# Nanobody variants against a DUF3052 protein

The target is a DUF3052 domain-containing protein from Actinomycetota. Its binding site combines a helical surface with neighbouring strands, placing small nonpolar side chains and exposed backbone among charged residues.

Target sequence: MSVISKLQIKPGQSVVVLGKPDDVQLEIEAAGDAAAADAVLAFVTTSGDLLGTDAQAALAAARRDALAWVAYPKGGKLGTDLNRDTLAAALSERGVRPVRQVAIDDTWSALRFRPGD

Starting nanobody (VHH): EVQLLESGGGEVQPGGSLRLSCAASGFTFSSYIMSWYRQAPGKQREWVSTIFPLGLTFYAESVKGRFTISRDNAKNTLYLQMSSLRAEDTAVYYCAKLGGEDAPLDTVDGADYWGQGTLVTVKP

Predicted complex (target, then binder):
Amino acid sequence: MSVISKLQIKPGQSVVVLGKPDDVQLEIEAAGDAAAADAVLAFVTTSGDLLGTDAQAALAAARRDALAWVAYPKGGKLGTDLNRDTLAAALSERGVRPVRQVAIDDTWSALRFRPGD
Amino acid sequence: EVQLLESGGGEVQPGGSLRLSCAASGFTFSSYIMSWYRQAPGKQREWVSTIFPLGLTFYAESVKGRFTISRDNAKNTLYLQMSSLRAEDTAVYYCAKLGGEDAPLDTVDGADYWGQGTLVTVKP
Repeated sequence: MSVISKLQIKPGQSVVVLGKPDDVQLEIEAAGDAAAADAVLAFVTTSGDLLGTDAQAALAAARRDALAWVAYPKGGKLGTDLNRDTLAAALSERGVRPVRQVAIDDTWSALRFRPGD
Repeated sequence: EVQLLESGGGEVQPGGSLRLSCAASGFTFSSYIMSWYRQAPGKQREWVSTIFPLGLTFYAESVKGRFTISRDNAKNTLYLQMSSLRAEDTAVYYCAKLGGEDAPLDTVDGADYWGQGTLVTVKP
């Protein structure tokens, strides 16, 4: 199953990808305004990056119940202080809830967020 | 071998309370997201609640405010405190270990392993 299918992105949906490293291969032709996109995928490396505009765009997408994904390095790679559990906890304090986890590649995983309860 | 052993089910009057327990073995309990599911007679199995290793919790709308999921990572035990029970809560309740990557966190498709279940009957 392709990464796009795992991210639940359907043909015709607009996608914005933020902060993606050059060595991550995605079959997405990303374009447009994150505030209006059907899907937002934000790559974050550390907990400090959760304070930045890329993470804010993903949170805004989650709050409007768009396809909102936050990718993070797994296994402590890239010097991250994040993991699935700490990312889920940090963003859940901001009015969203984690609903799905996917692997993007050997280095990156992503959590999908939807509006919180 | 992964084992999940539920207990604590029984009969209760409407408005009553029960506490379910699930003893887990065969995996590193403290590393896994755990959930409760239930299946009423003639219905599909449905998600009830999920708890992350560090204590983050989520609930199905039908049980929010009445049920509390918790875990004791030192005892490898998952709990569900049920209160204000209603007839529609009658079901077999299942403890579940969620899988790793590529899994939903709030649907039946996310569960890697299930317990045998414990029956909760709320009298009409």

Every structure and outcome here is predicted, and none comes from measurement. Numbering runs sequentially along each chain rather than by an antibody scheme.

The binder's CDR1 meets target R84, its CDR2 covers the helix from target R84 to S92, and its CDR3 follows target R97 to A103. Each design changes the binder and is compared with its parent, the best design so far.

## I33→R

With I33→R, predicted affinity falls sharply. Binder I33 rests against target R84, whereas the variant has no reliably modelled binding position. A second positive charge beside R84 probably replaces packing with repulsion. The parent stays.

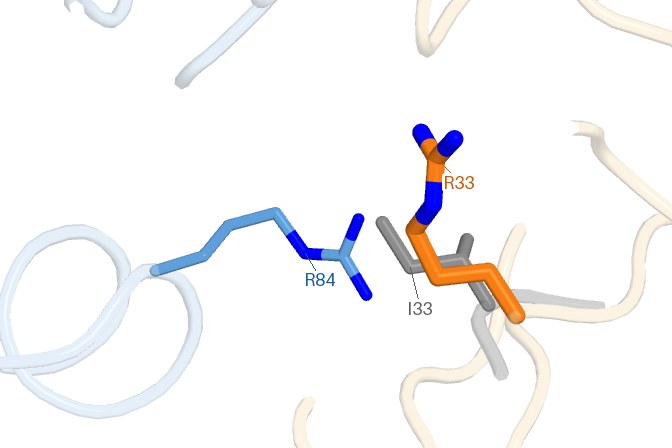
I33→R beside target R84, with the old side chain gray, the new one orange and target residues blue. Throughout, dashed lines are the polar contacts of just the one model drawn; only those that persist from model to model count as bonds in the text.

## L105→K

L105→K is expected to be a far weaker binder and is dropped. Binder L105 lies against target P98, V99 and R100 and forms a backbone hydrogen bond with V99. With lysine, no convincing complex emerges. Its charge plausibly suits neither the nonpolar patch nor the adjacent arginine.

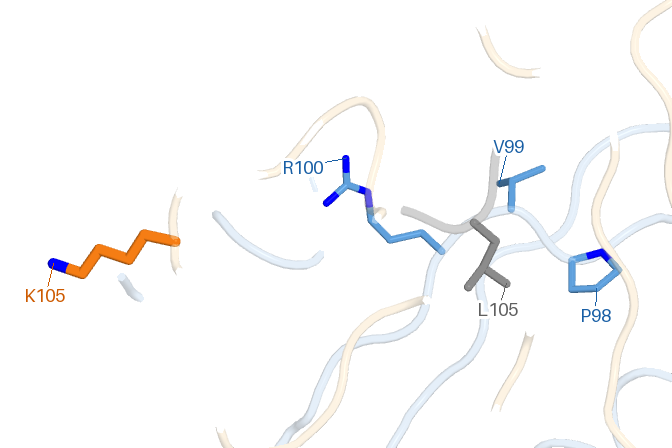
L105→K laid onto the parent's pose, with target P98, V99 and R100.

## D102→T

D102→T leaves computed binding about level, so the parent stays. Threonine gives up the salt bridge to target K6 and the backbone bond to Q101. It still touches K6, bonds to target A103 and adds contact with V102. Binder E101 gains a backbone bond to target A103, and binder L105 reaches target Q101. Gains and losses seem to cancel.

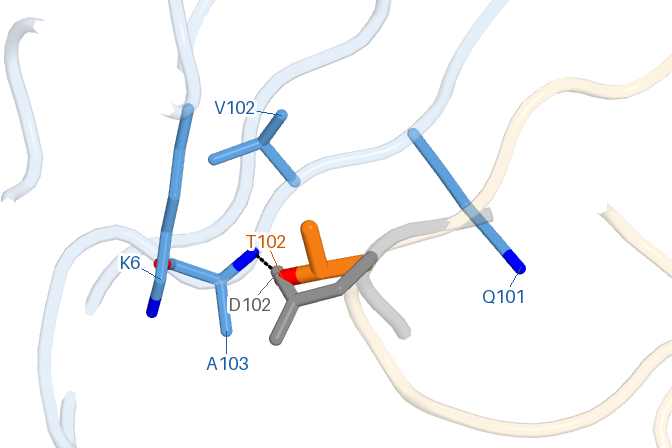
D102→T among target K6, Q101, V102 and A103.

## L56→I

Predicted affinity hardly moves with L56→I, which is not kept. Leucine touches target A88 and S92, while isoleucine touches A88 and A89. Either nonpolar shape appears adequate for this stretch of helix.

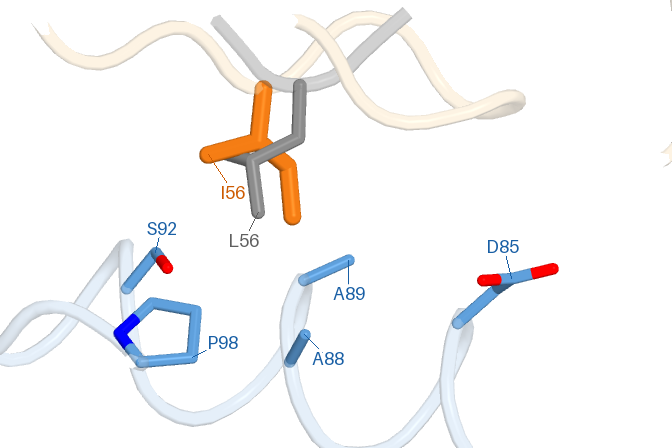
L56→I near target A88, A89 and S92.

## L56→I + Y59→F + D102→T

L56→I + Y59→F + D102→T is expected to bind about as well as the parent, which remains the starting design. Binder I56 and T102 repeat the contact shifts they make separately. Binder position 59 has no lasting target contact with either ring, so removing its hydroxyl costs no evident interface bond.

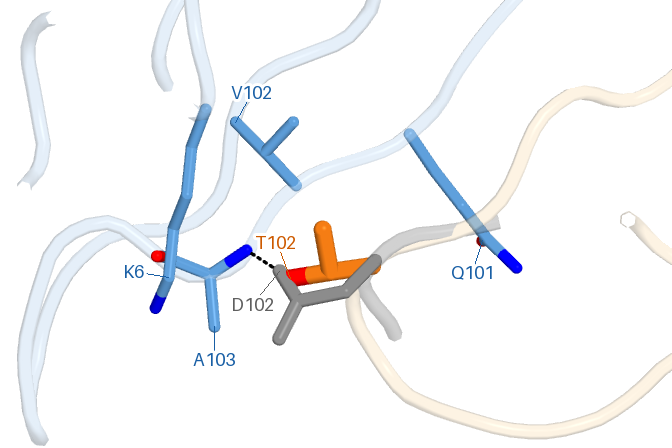
D102→T in the combined design, with target K6, Q101, V102 and A103.

## I33→L + G99→P

With I33→L + G99→P, predicted affinity rises, and this design becomes the parent. Binder L33 meets target R84 as isoleucine does. Binder G99 has no persistent contact, but P99 makes a backbone hydrogen bond to target Q101. Proline restricts backbone motion and may hold CDR3 in a suitable shape, though neither change is tested alone.

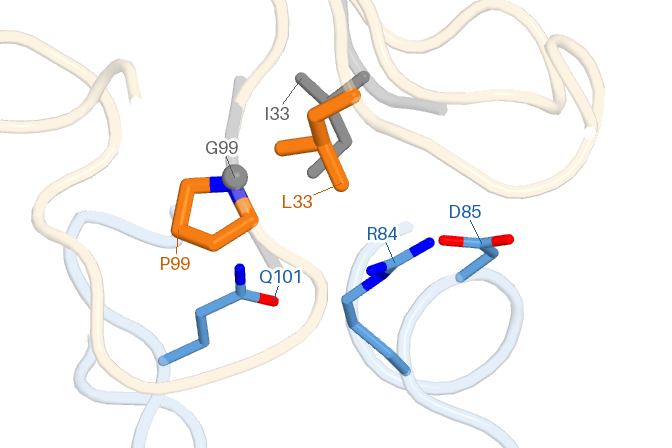
I33→L + G99→P with target R84, D85 and Q101.

## P53→S + D102→T

Computed binding goes down steeply for P53→S + D102→T, and neither change is kept. Binder S53 exchanges proline's packing against target D85 for hydrogen bonds. Binder T102 touches target V102 but loses its Q101 backbone bond and, this time, all contact with K6. Serine may loosen CDR2, or threonine may fit this parent less well than the earlier one.

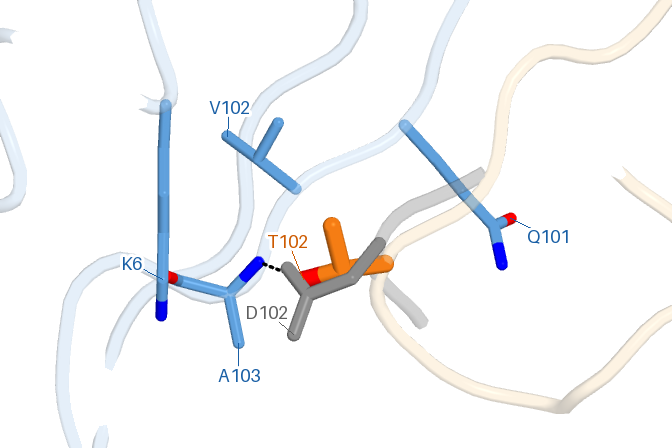
D102→T beside target K6, Q101, V102 and A103.

## D106→Y

D106→Y is expected to enhance affinity and is carried forward. Aspartate forms a salt bridge with target R97, whereas tyrosine lies against P98 and V99 and hydrogen-bonds to the P98 backbone. Covering this nonpolar patch apparently outweighs the lost charge pair, even though binder L56 leaves target S92 and binder L105 leaves target R100.

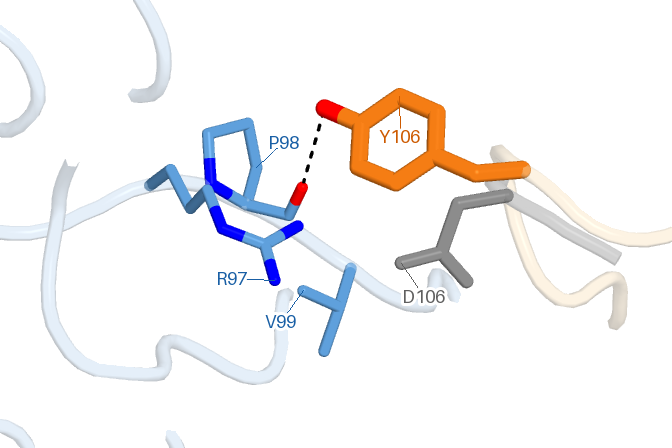
D106→Y with target R97, P98 and V99.

## F58→Q

F58→Q is expected to be a weaker binder, so F58 stays. The ring spans target R97 and P98, while glutamine retains only R97. Binder F52 also loses target R84. Binder L56 picks up target S92 and P98, but this seems a poor substitute for a broad aromatic face.

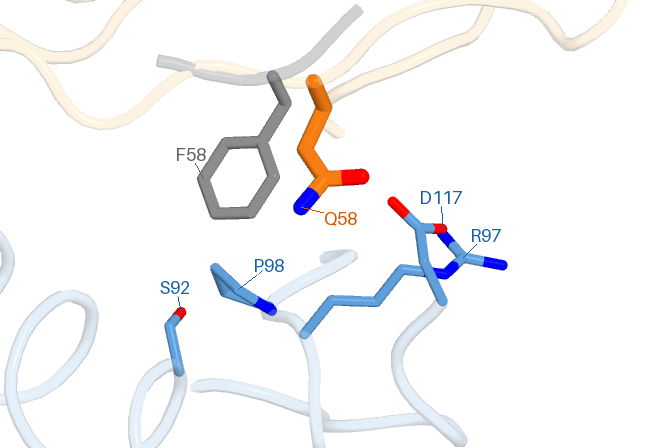
F58→Q near target S92, R97, P98 and D117.

## L56→F + L105→D + Y106→A

Predicted affinity falls a long way with L56→F + L105→D + Y106→A, and the parent stands. The variant cannot be placed on the target with confidence. Aspartate and alanine probably strip the cover from target P98 and V99, while phenylalanine may crowd target A88. Their separate shares are unknown.

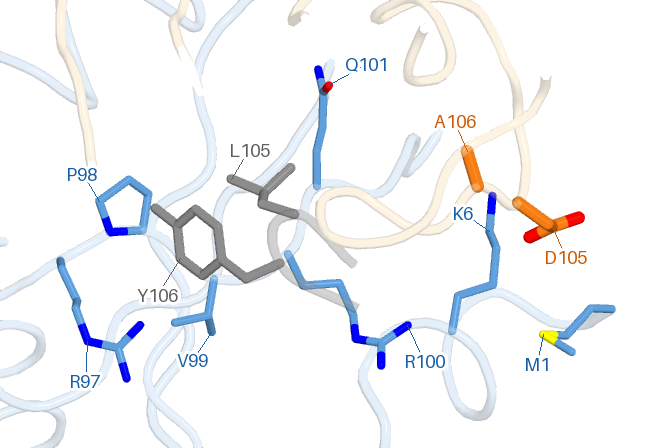
L105→D + Y106→A laid onto the parent's pose, along target R97 to Q101.

## L33→T + P104→A + L105→S

L33→T + P104→A + L105→S is expected to reduce affinity greatly and is set aside. In the parent, these residues contact target R84, R100 and the P98–V99 patch, respectively. The variant yields no dependable complex. All the replacements are smaller, suggesting a loss of packing across the site.

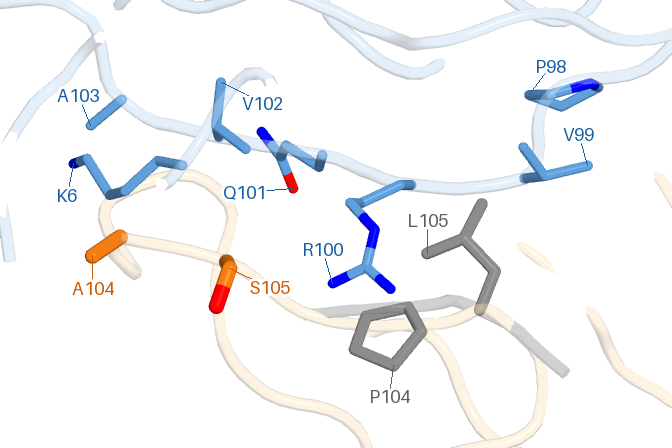
P104→A + L105→S laid onto the parent's pose, near target P98, V99 and R100.

## L56→T

Computed binding goes down with L56→T, so leucine is retained. Threonine touches target A89 instead of A88, and binder E61 comes near the like-charged target D117. Since the similarly branched isoleucine is tolerated in an earlier parent, smaller size or polarity is a likelier cause than branching.

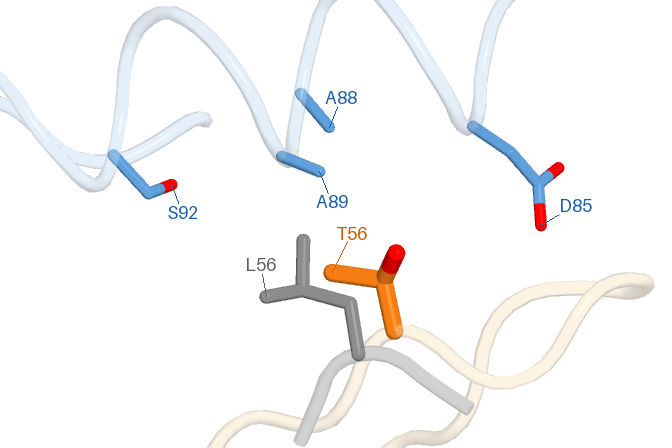
L56→T beside target D85, A88, A89 and S92.

## G100→H + D102→W + A103→W

G100→H + D102→W + A103→W is expected to be a much weaker binder and is not adopted. Binder H100 gains a backbone bond to target Q101. Binder W102 meets target R100, Q101 and L111, and binder W103 meets target K6, R100 and V102. However, the K6 salt bridge disappears and binder L105 loses target P98. The added bulk may distort the loop's fit despite the new contacts.

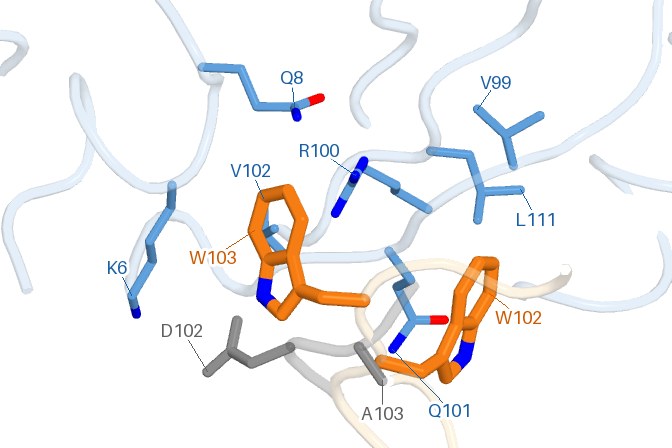
D102→W + A103→W near target K6, R100, Q101, V102 and L111, with the parent laid onto the new pose.

## F52→G + L54→D + E101→L

For F52→G + L54→D + E101→L, predicted affinity falls heavily, leaving the parent in place. No trustworthy bound arrangement appears, and each change offers a possible reason. Glycine removes the ring that spans target R84, D85, A88 and P98. Aspartate brings negative charge beside target D85, and leucine cannot keep the salt bridge to target K74.

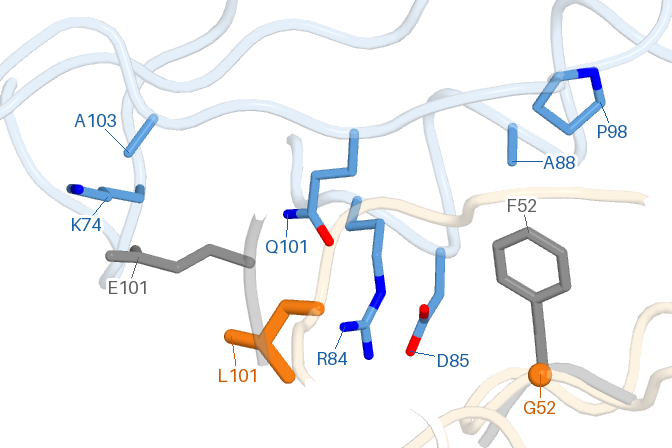
F52→G + E101→L laid onto the parent's pose, with target K74, R84, D85, A88 and P98.

## F52→Y + G100→H + L105→Y

F52→Y + G100→H + L105→Y sends computed binding far down and is discarded. Of phenylalanine's partners, binder Y52 keeps only target A88, while binder H100 just grazes target R84. Binder Y105 moves to target V102, giving up P98, V99 and the backbone bond. The larger side chains may not fit where the originals sit, though no single change can be blamed.

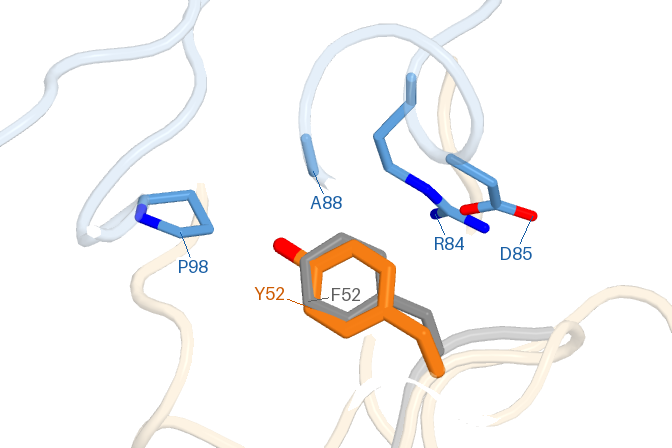
F52→Y among target R84, D85, A88 and P98.

## L105→S

L105→S alone is expected to reduce affinity and is not kept. Serine hydrogen-bonds to target R100 but lets go of P98 and V99. The binder shifts, and its E101 trades target K74 and A103 for Y72, suggesting that leucine anchors the loop. The larger loss in the earlier serine-containing design implies a further cost from L33→T, P104→A or both.

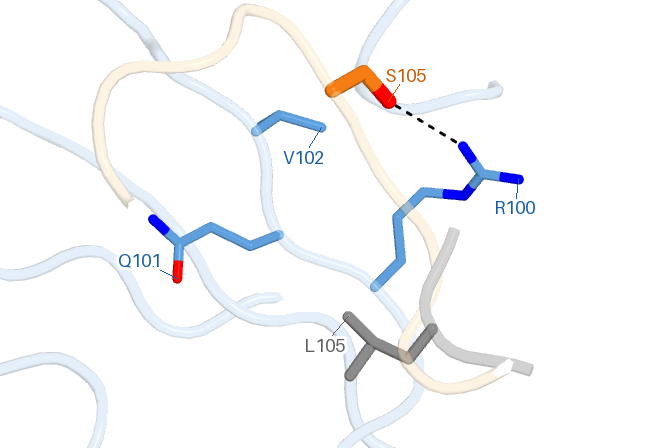
L105→S with target R100, Q101 and V102, the parent laid onto the new pose.

## Y106→G

With Y106→G, predicted affinity falls sharply, so tyrosine stays. Glycine loses the packing against target P98 and V99 and the bond to the P98 backbone. Binder L105 regains target R100, but that does not compensate. Extra loop flexibility may add to the cost of removing the ring.

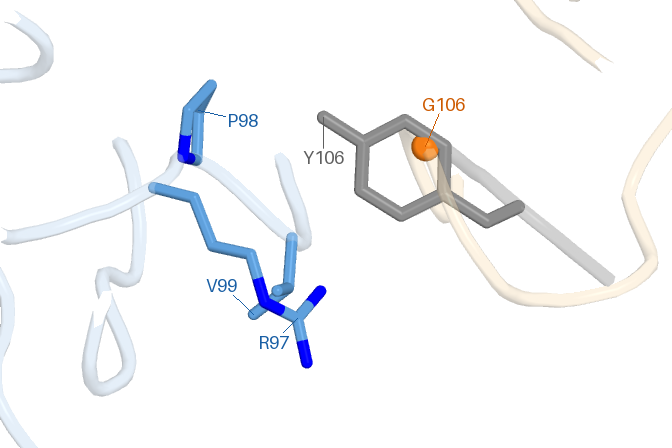
Y106→G beside target R97, P98 and V99.

## L33→I + T57→A + Y59→W

Computed binding goes up with L33→I + T57→A + Y59→W, and all three changes are kept. Binder position 33 still rests against target R84, and positions 57 and 59 make no sustained target contact before or after. Binder L56 regains target S92, hinting at an adjustment of CDR2, but the contacts do not clearly explain the gain.

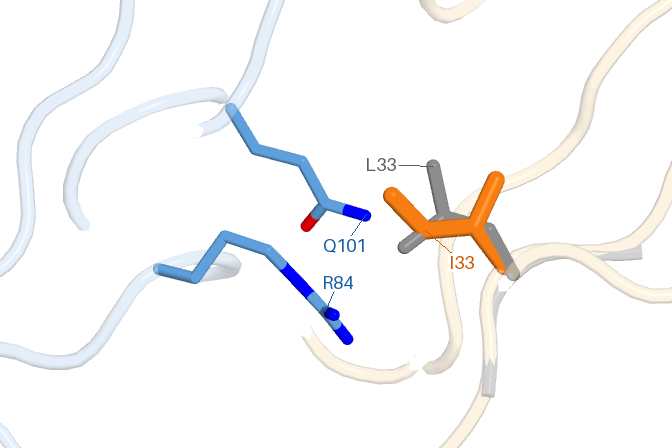
L33→I with target R84 and Q101.

## The best design

This last design ranks highest and is expected to be a far stronger binder than the start, with a confidently modelled interface. It carries T57→A + Y59→W + G99→P + D106→Y, with position 33 back at isoleucine.

Final sequence: EVQLLESGGGEVQPGGSLRLSCAASGFTFSSYIMSWYRQAPGKQREWVSTIFPLGLAFWAESVKGRFTISRDNAKNTLYLQMSSLRAEDTAVYYCAKLPGEDAPLYTVDGADYWGQGTLVTVKP

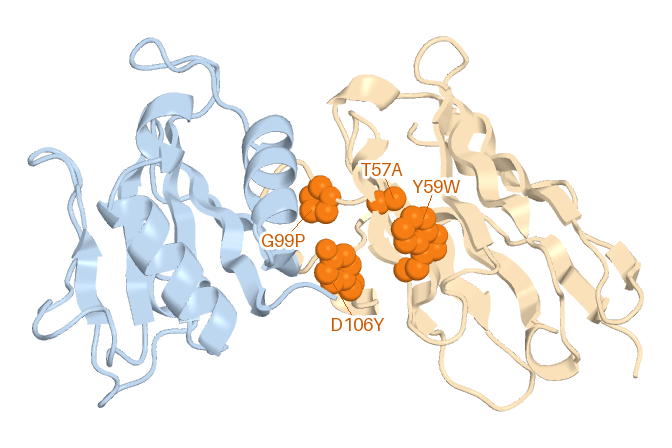
The final complex, with the target pale blue, the binder pale orange and side chains that differ from the start as orange spheres.

## What this target wants from a binder

The predictions favor nonpolar cover over target P98 and V99, combined with hydrogen bonds to their backbone. Leucine at binder position 105 and tyrosine at 106 supply both. Around the helix and the strand beside it, they favor aliphatic residues at binder positions 33 and 56 and phenylalanine at 58. Binder F52, P53, P99 and P104 also belong to the favored pattern, although their evidence comes only from combined changes.

Binder K64, E101 and D102 pair with target D117, K74 and K6, respectively. Salt bridges are not always needed for predicted affinity: the one at binder position 102 is dispensable in the starting design, and the one at 106 is outdone by tyrosine's contacts.

The predictions argue against positive charge at binder positions 33 and 105, against the polar replacements tried at 56, 58 and 105, and against removing the ring at 106. They also disfavor loading CDR3 with several bulky side chains at once, even when those make new contacts.